Q: The target is an HTH gntR-type domain-containing protein from Bacillota: MHYNREEAEVILNADGSKPIYVQISEWIETEIMNGHLESDQKVYSQYQLAEMYTINPATAAKGLNLLVDENILYKKRGLGMFVSQMAKEMIVNKRKSQTLKRLVQELVLEAHRLQISEAELMEMIKAEQSEVGNE

The starting binder is a nanobody, numbered sequentially rather than by an antibody scheme: EVQLVESGGGLVQPGGSLRLSCAASGFTFSSSFESWVRQAPGKGLEWVATITSTGWETDYVDSVKGRFTISRDNAKKSLYLQMNSLRAEDTAVYYCAKPRMDPIRPGPGYRGQGTLVTVSS

Modelled complex:
Amino acid sequence: MHYNREEAEVILNADGSKPIYVQISEWIETEIMNGHLESDQKVYSQYQLAEMYTINPATAAKGLNLLVDENILYKKRGLGMFVSQMAKEMIVNKRKSQTLKRLVQELVLEAHRLQISEAELMEMIKAEQSEVGNE
Amino acid sequence: EVQLVESGGGLVQPGGSLRLSCAASGFTFSSSFESWVRQAPGKGLEWVATITSTGWETDYVDSVKGRFTISRDNAKKSLYLQMNSLRAEDTAVYYCAKPRMDPIRPGPGYRGQGTLVTVSS
């Protein structure tokens, strides 16, 4: 299989080596889904998370800010970050999308291994869509 | 049971080097990101470095960047910290650490007993 280093790094970064800030974000989402963090509840600060997980506070902040950018958390100036009232619904919708993205990433990885071109891959996808539609 | 056992500490002169090791057991080492933390005399814990489960991402506190290198060997279930150009302010008990991922009872991560590094002329 002959592809450049950048393509290899993208493939290696697929599902199995998630950035640490993503892992922190996912832990917080899990706490929300399990009811341990409720709507409008204050979330741990970046410094509390860094202590709990023994990580760089900047990495913990990046994990928190990802959730703020997605409106799963919201900021109150000078008071910290809090769970949005729609957080559970937003997490569910995001995770449904991420499952499809993960499957596509695995497909692209296998296509690179088999030296299948983008055009050929797209034709395979179209063929599968026609099969589903003829049911 | 999670166990983390640090070794390799000792007395070293400023500018010297040491390599710390951490033997891990009781969990799937290859699936966990790992960290080094340290505690200077009379101070709280300070995060030093983190490495992802595959080793492709590393991160360091600014005071050690360019001098310390975190690494791991998943086959040996071992974590390492290469410390070069040591300074007196690096004197501390060093601990290897892993996060606690208990969704019901979150709390401080796991760490071993530590290994003492003394940097003194």
């Amino acid at each position: 299989m002959h592809y450049n280093r950048e393509e290899a790094e993208v493939i290696l970064n697929a599902d199995g080596s998630k950035p640490i800030y993503v892992q922190i974000s996912e832990w917080i989402e899990t706490e929300i889904m399990n009811g341990h963090l409720e709507s409008d509840q204050k979330v741990y600060s970046q410094y509390q998370l860094a202590e709990m997980y023994t990580i760089n506070p900047a990495t913990a902040a990046k994990g928190l800010n990802l959730l703020v950018d997605e409106n799963i958390l919201y900021k109150k100036r000078g008071l910290g970050m809090f769970v949005s009232q729609m957080a559970k619904e937003m997490i569910v919708n995001k995770r449904k999308s991420q499952t499809l993205k993960r499957l596509v990433q695995e497909l692209v990885l296998e296509a690179h291994r088999l030296q299948i071109s983008e055009a050929e891959l797209m034709e395979m996808i179209k063929a599968e869509q026609s099969e589903v539609g003829n049911e | 049971e999670v166990q983390l056992v640090e070794s390799g500490g000792g007395l070293v002169q400023p500018g010297g080097s040491l390599r710390l090791s951490c033997a891990a057991s009781g969990f799937t080492f290859s699936s966990s990101f790992e960290s080094w933390v340290r505690q200077a005399p009379g101070k709280g814990l300070e995060w030093v470095a983190t490495i992802t489960s595959t080793g492709w991402e590393t991160d360091y506190v600014d005071s050690v960047k360019g001098r310390f290198t975190i690494s791991r060997d998943n086959a040996k279930k071992s974590l390492y910290l290469q410390m070069n150009s040591l300074r007196a302010e690096d004197t501390a008990v060093y601990y290897c650490a892993k996060p606690r991922m208990d969704p019901i009872r979150p709390g401080p991560g796991y760490r071993g007993q530590g290994t003492l590094v003394t940097v003194s002329s």

A: All structures and binding effects here are computed predictions, which only experiments could confirm.

Q: What does mutating the binder's Glu57 to Phe, in CDR2, do?

A: Predicted binding is much weaker. Glu57 only grazes target Pro19 and Ile20, yet with an aromatic ring there the nanobody has no reliable placement on the target. Such light contacts do not explain so large a loss.

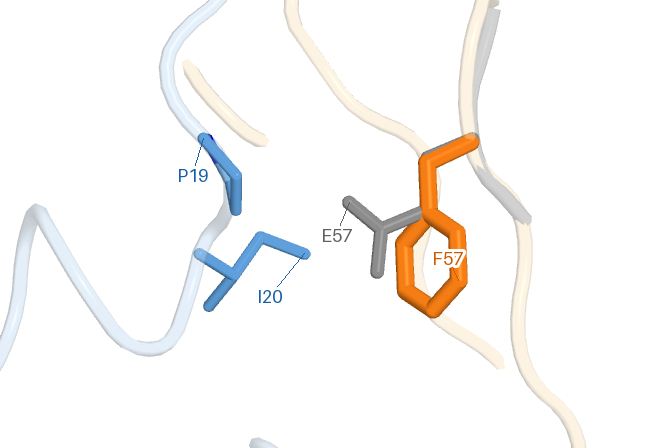
Binder Glu57 to Phe, overlaid on the earlier pose, with the old side chain gray, the new one orange, and target Pro19 and Ile20 blue. Only one of the repeated predictions is pictured each time, with dashes for its possible hydrogen bonds; the discussion ignores those that don't recur across predictions.

Q: And Ser35 to Arg, in CDR1?

A: This variant is predicted to bind much more weakly. Ser35 rests against target Thr54 and hydrogen-bonds to its backbone. With arginine the binding mode is uncertain; a long, charged side chain probably cannot fit where a small hydroxyl meets the target's main chain.

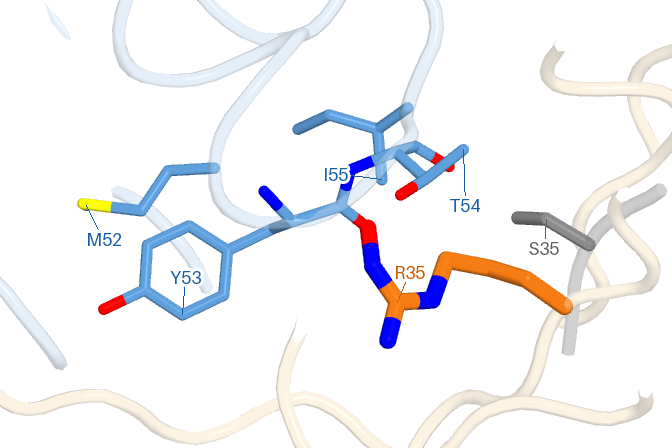
Binder Ser35 to Arg, with target Met52, Tyr53, Thr54 and Ile55.

Q: What about Glu57 to Trp?

A: Predicted binding is weaker. Glutamate's faint contact with target Pro19 and Ile20 gives way to a complex too uncertain to interpret. Tryptophan is larger than phenylalanine but costs less, so size alone seems an incomplete explanation.

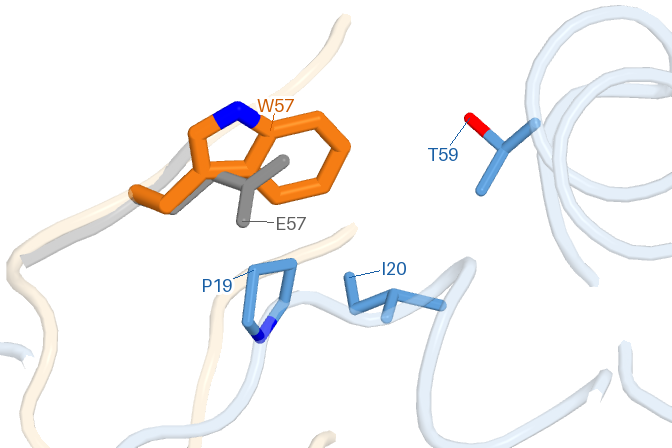
Binder Glu57 to Trp, overlaid on the earlier pose, with target Pro19, Ile20 and Thr59.

Q: Suppose Thr50 to Ile in CDR2 is paired with Gly109 to Met in CDR3?

A: Together they make predicted binding much weaker. Thr50 lies against target Ile20, and Gly109 forms a backbone-to-backbone hydrogen bond with target Met52. The variant cannot be placed with confidence. Losing threonine's hydroxyl or glycine's backbone freedom could matter, but the effects cannot be separated.

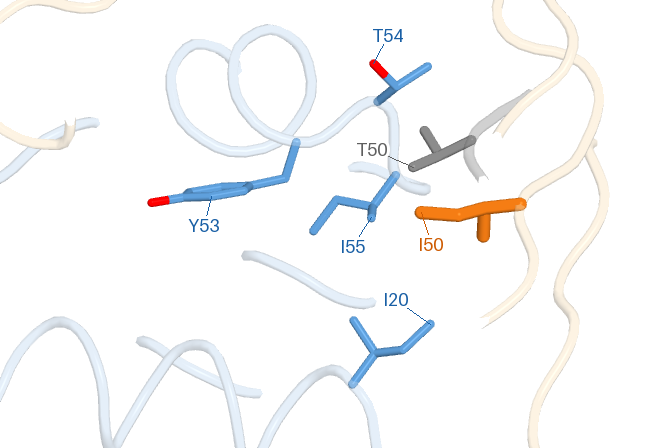
Binder Thr50 to Ile, with target Ile20, Tyr53, Thr54 and Ile55.

Q: How does Ala97 to Tyr, in CDR3, fare?

A: Binding is predicted to be weaker, so the starting sequence remains the working design. Alanine's methyl group touches target Thr54, the residue that binder Ser35 also meets. Tyrosine yields no dependable pose, suggesting there is little room for a ring.

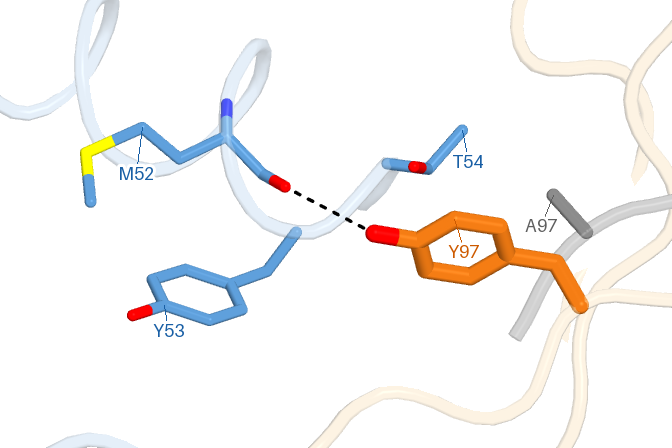
Binder Ala97 to Tyr, with target Met52, Tyr53 and Thr54.

Q: Further along CDR3, what about Ile104 to Gly?

A: Predicted binding is stronger, and Gly104 enters the working design. Isoleucine leans on target His36, whereas glycine uses its backbone to hydrogen-bond with target Glu31. Removing the branched side chain may let the loop adopt a shape that offers this polar contact.

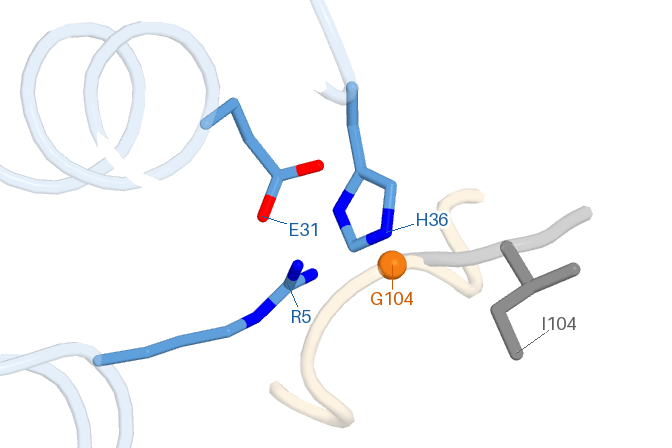
Binder Ile104 to Gly, with target Arg5, Glu31 and His36.

Q: What happens with Ser35 to Thr in CDR1 plus Ser53 to Arg in CDR2?

A: The pair gives much weaker predicted binding. Both serines hydrogen-bond to the target's backbone, Ser35 at target Thr54 and Ser53 at target Gly16. The variant has no trustworthy pose. Larger side chains could disturb either close approach, and this pair does not show which.

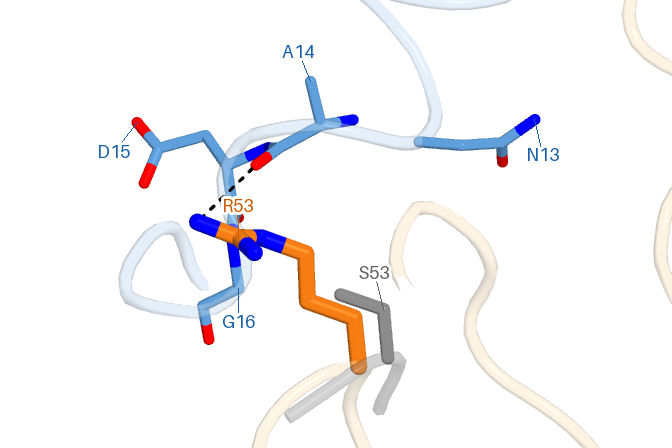
Binder Ser53 to Arg, with target Asn13, Ala14, Asp15 and Gly16.

Q: And Thr52 to Asn in CDR2, together with Met101 to Leu in CDR3?

A: Predicted binding becomes stronger, and both mutations join the working design. Asn52 keeps threonine's contact with target Ile20. Met101 touches target Leu12 and Tyr53, while Leu101 touches target Trp27 and Tyr53. A compact, branched hydrocarbon may suit those aromatic rings, though neither mutation can be credited alone.

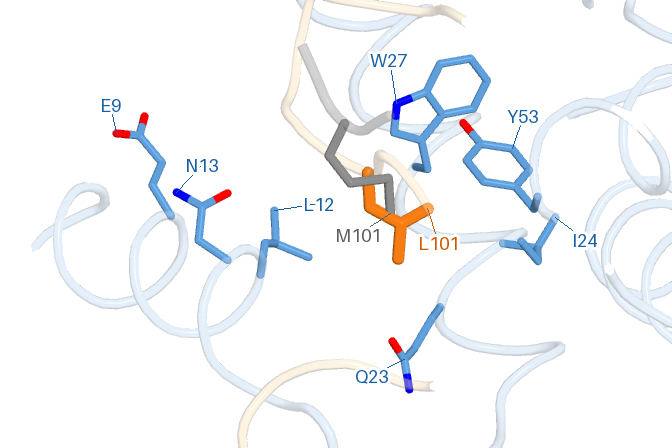
Binder Met101 to Leu, with target residues including Leu12, Trp27 and Tyr53.

Q: What if that new Asn52 goes to Ile?

A: Predicted binding is about the same, so Asn52 stays. Isoleucine still meets target Ile20 and also reaches target Ser17, while the binder's framework Trp47 gains a hydrogen bond to the backbone of target Thr54. The added contacts bring no clear benefit; this position appears to accept polar or nonpolar side chains.

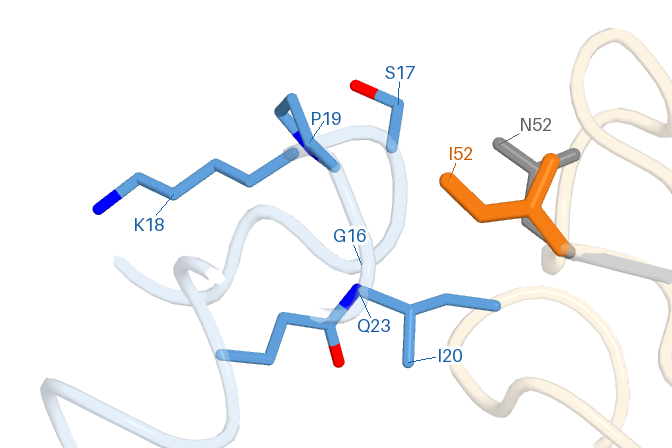
Binder Asn52 to Ile, with target residues including Ser17, Ile20 and Gln23.

Q: What does Leu101 to Tyr do?

A: It leaves predicted binding essentially unchanged, and the working design keeps leucine. Tyrosine retains target Trp27 but trades target Tyr53 for Ala8, Glu9 and Leu12, with a backbone hydrogen bond to that glutamate. Salt bridges also appear from binder Lys98 to target Glu9 and from binder Asp102 to target Arg5. The lost packing and the cost of stripping water from charged groups may offset these gains.

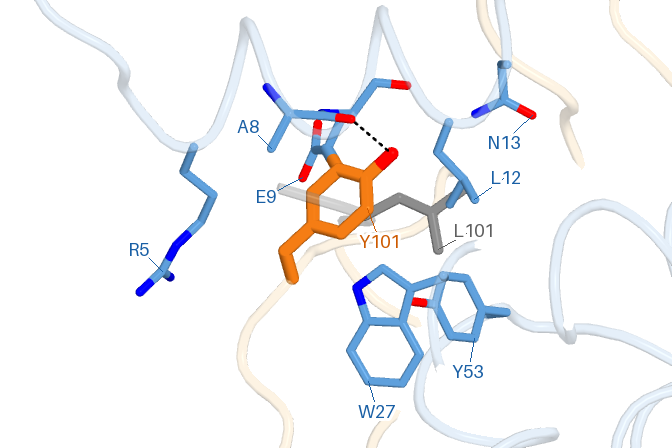
Binder Leu101 to Tyr, with the old binder overlaid on the new pose, near target residues including Glu9, Leu12, Trp27 and Tyr53.

Q: How does Glu57 to Phe behave in the current working design?

A: Predicted binding is much weaker here too. Glu57 now sits against target Pro19 and Ile20 and hydrogen-bonds to the latter's backbone. A phenylalanine side chain cannot make that bond, which may contribute, but the variant's placement is too uncertain to tell.

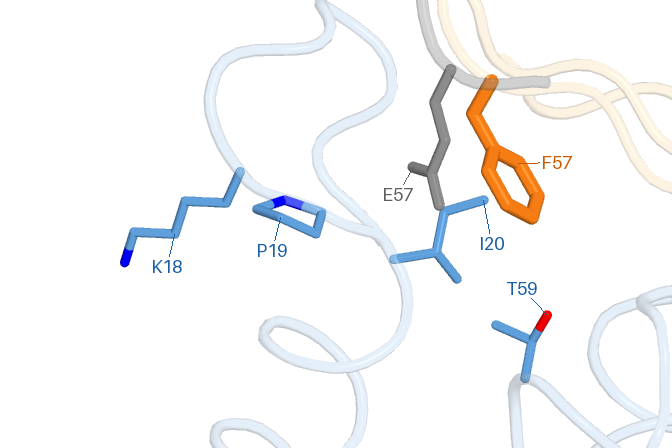
Binder Glu57 to Phe, with target Lys18, Pro19, Ile20 and Thr59.

Q: And Glu57 to Ser?

A: Serine also makes predicted binding much weaker. It holds no lasting contact with the target, and neighbouring binder Trp56 loses its packing against target Pro19. Since both aromatics and a small polar residue fall short, the site probably favors glutamate's combination of reach and polarity.

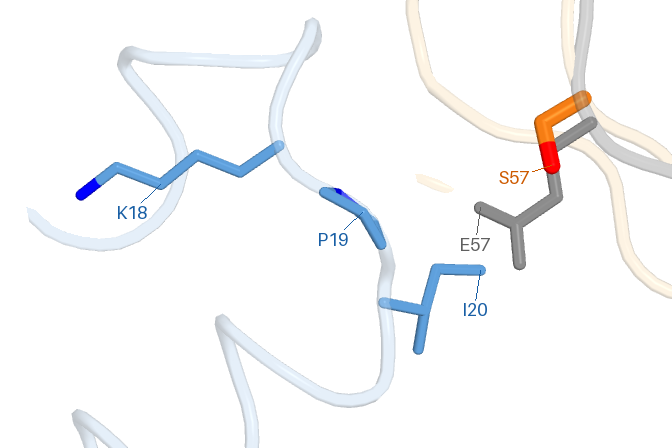
Binder Glu57 to Ser, with target Lys18, Pro19 and Ile20.

Q: Nearby in CDR2, what about Asp59 to Phe?

A: The prediction is for much weaker binding. Aspartate hydrogen-bonds to target Asn56. Phenylalanine gives up that bond and settles against target Ile20, while binder Glu57 loses its own packing there. The ring seems to sacrifice a polar contact and compete with a useful neighbour.

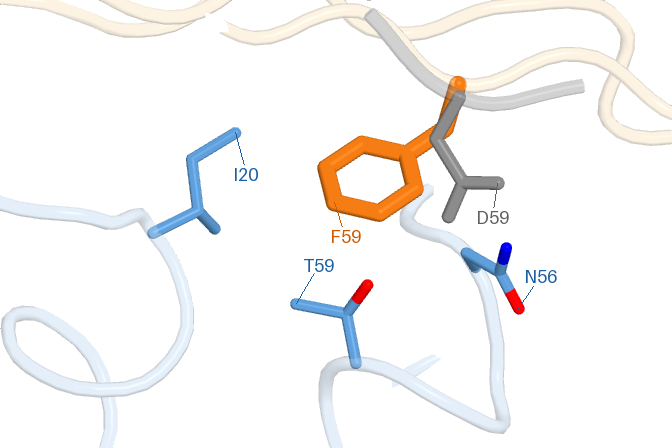
Binder Asp59 to Phe, with target Ile20, Asn56 and Thr59.

Q: In CDR1, what about Phe33 to Leu?

A: Predicted binding is stronger, and Leu33 is carried forward. Both side chains touch target Ile20 and Ile55, but leucine meets target Tyr53 in place of Gln23. Elsewhere, binder Ser35 adds a hydrogen bond to target Thr54, binder Thr50 contacts target Ile55, and binder Arg100 makes a backbone-to-backbone hydrogen bond with target Met52. The smaller hydrophobic residue may let the surrounding surfaces sit closer together.

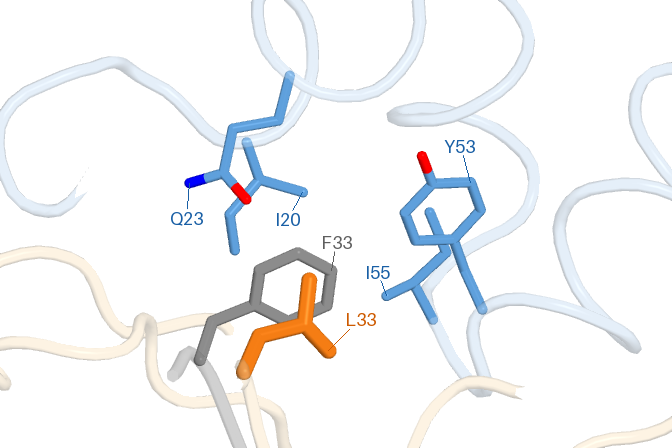
Binder Phe33 to Leu, with target Ile20, Gln23, Tyr53 and Ile55.

Q: What follows from changing the binder's own Thr54 to Asn in CDR2, along with Pro108 to Tyr in CDR3?

A: Much weaker binding is predicted. Asn54 reaches target Gly16, where threonine has no steady partner, and Tyr108 touches target Glu51 as proline does. Binder Trp47 gains a hydrogen bond to the backbone of target Thr54, and binder Leu101 picks up target Leu12. However, binder Pro106 comes away from target Trp27, Tyr44 and Met52. The rigid Pro108 may help hold that loop in place, though it is not changed alone.

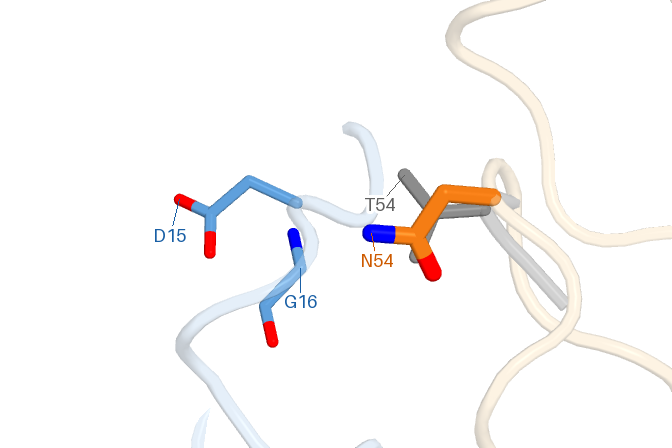
Binder Thr54 to Asn, with target Asp15 and Gly16.

Q: And the binder's Thr54 to Ser by itself?

A: There is no real change in predicted binding, so threonine stays. Serine adds a hydrogen bond to the backbone of target Gly16, which threonine lacks. That bond may be worth little more than the bonds to water it replaces.

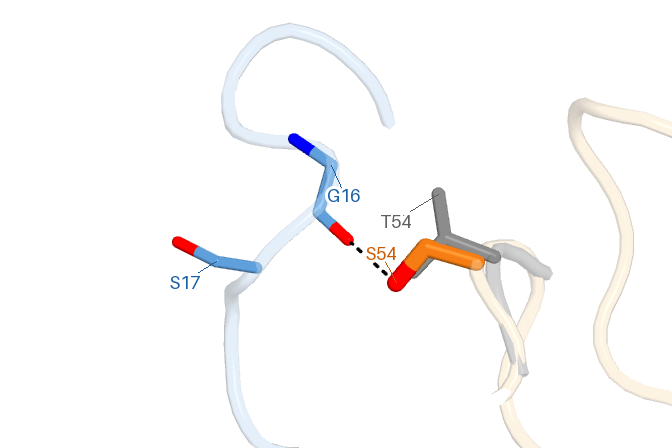
Binder Thr54 to Ser, with target Gly16 and Ser17.

Q: What does Ser35 to Thr do on its own?

A: Predicted binding is much weaker. Ser35 now nestles against target Thr54, hydrogen-bonding to both its backbone and its side chain. Threonine keeps a hydroxyl, yet no reliable complex emerges, suggesting that even an extra methyl group crowds this spot.

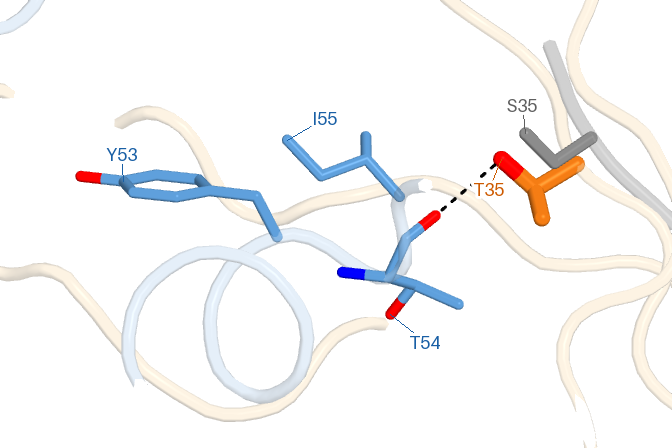
Binder Ser35 to Thr, with target Tyr53, Thr54 and Ile55.

Q: And Ser35 to Gln?

A: Glutamine likewise gives much weaker predicted binding. Serine's close hold on target Thr54 is replaced by an uncertain pose. Arginine, threonine and glutamine can all form hydrogen bonds, so their shared drawback is probably size.

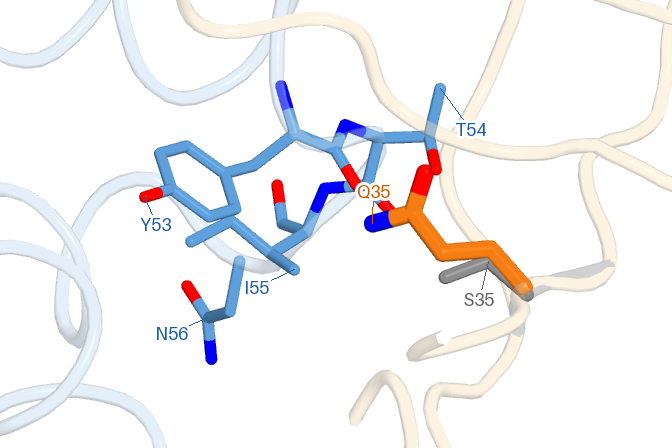
Binder Ser35 to Gln, overlaid on the earlier pose, with target Tyr53, Thr54, Ile55 and Asn56.

Q: Which design comes out best overall?

A: The working design carrying Phe33 to Leu, Thr52 to Asn, Met101 to Leu and Ile104 to Gly. Its predicted binding is much stronger than the starting design's, and its interface is modelled with confidence.

Its sequence is: EVQLVESGGGLVQPGGSLRLSCAASGFTFSSSLESWVRQAPGKGLEWVATINSTGWETDYVDSVKGRFTISRDNAKKSLYLQMNSLRAEDTAVYYCAKPRLDPGRPGPGYRGQGTLVTVSS

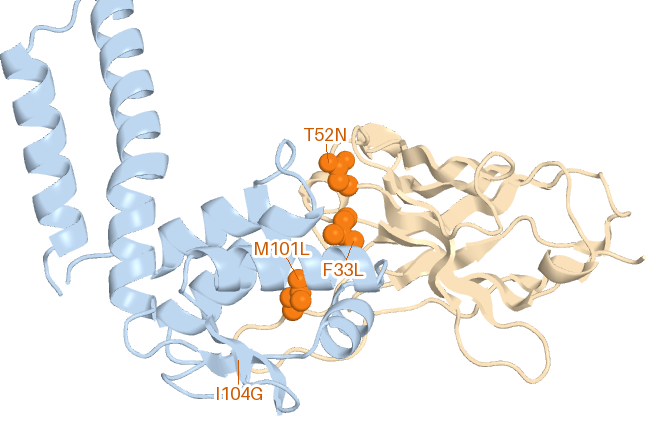
The whole final complex, with the target pale blue, the binder pale orange, and side chains that differ from the start as orange spheres.

Q: What does this target want from a binder?

A: The predictions favor small side chains facing target Thr54: serine at binder position 35 for close hydrogen bonds, and alanine at 97. Binder Thr50 also bonds to the target's backbone there. Alongside, leucine is preferred to phenylalanine at binder position 33, against target Ile20, Tyr53 and Ile55.

In CDR2, they favor the acidic residues, with Glu57 reaching target Pro19 and Ile20 and Asp59 bonding to target Asn56. In CDR3, they favor glycine at 104, whose backbone meets target Glu31, and hydrophobic packing from Leu101 and Pro106 around target Trp27 and Met52. Binder Arg100 and Gly109 add backbone hydrogen bonds to target Met52 and Glu51, respectively.

The binder tolerates isoleucine at 52, serine at 54 and tyrosine at 101, although their extra contacts bring no predicted gain. The predictions argue against enlarging binder Ser35, shortening Glu57 to serine, placing aromatic rings at 57, 59 or 97, and, more tentatively, making changes that pull Pro106 off the target.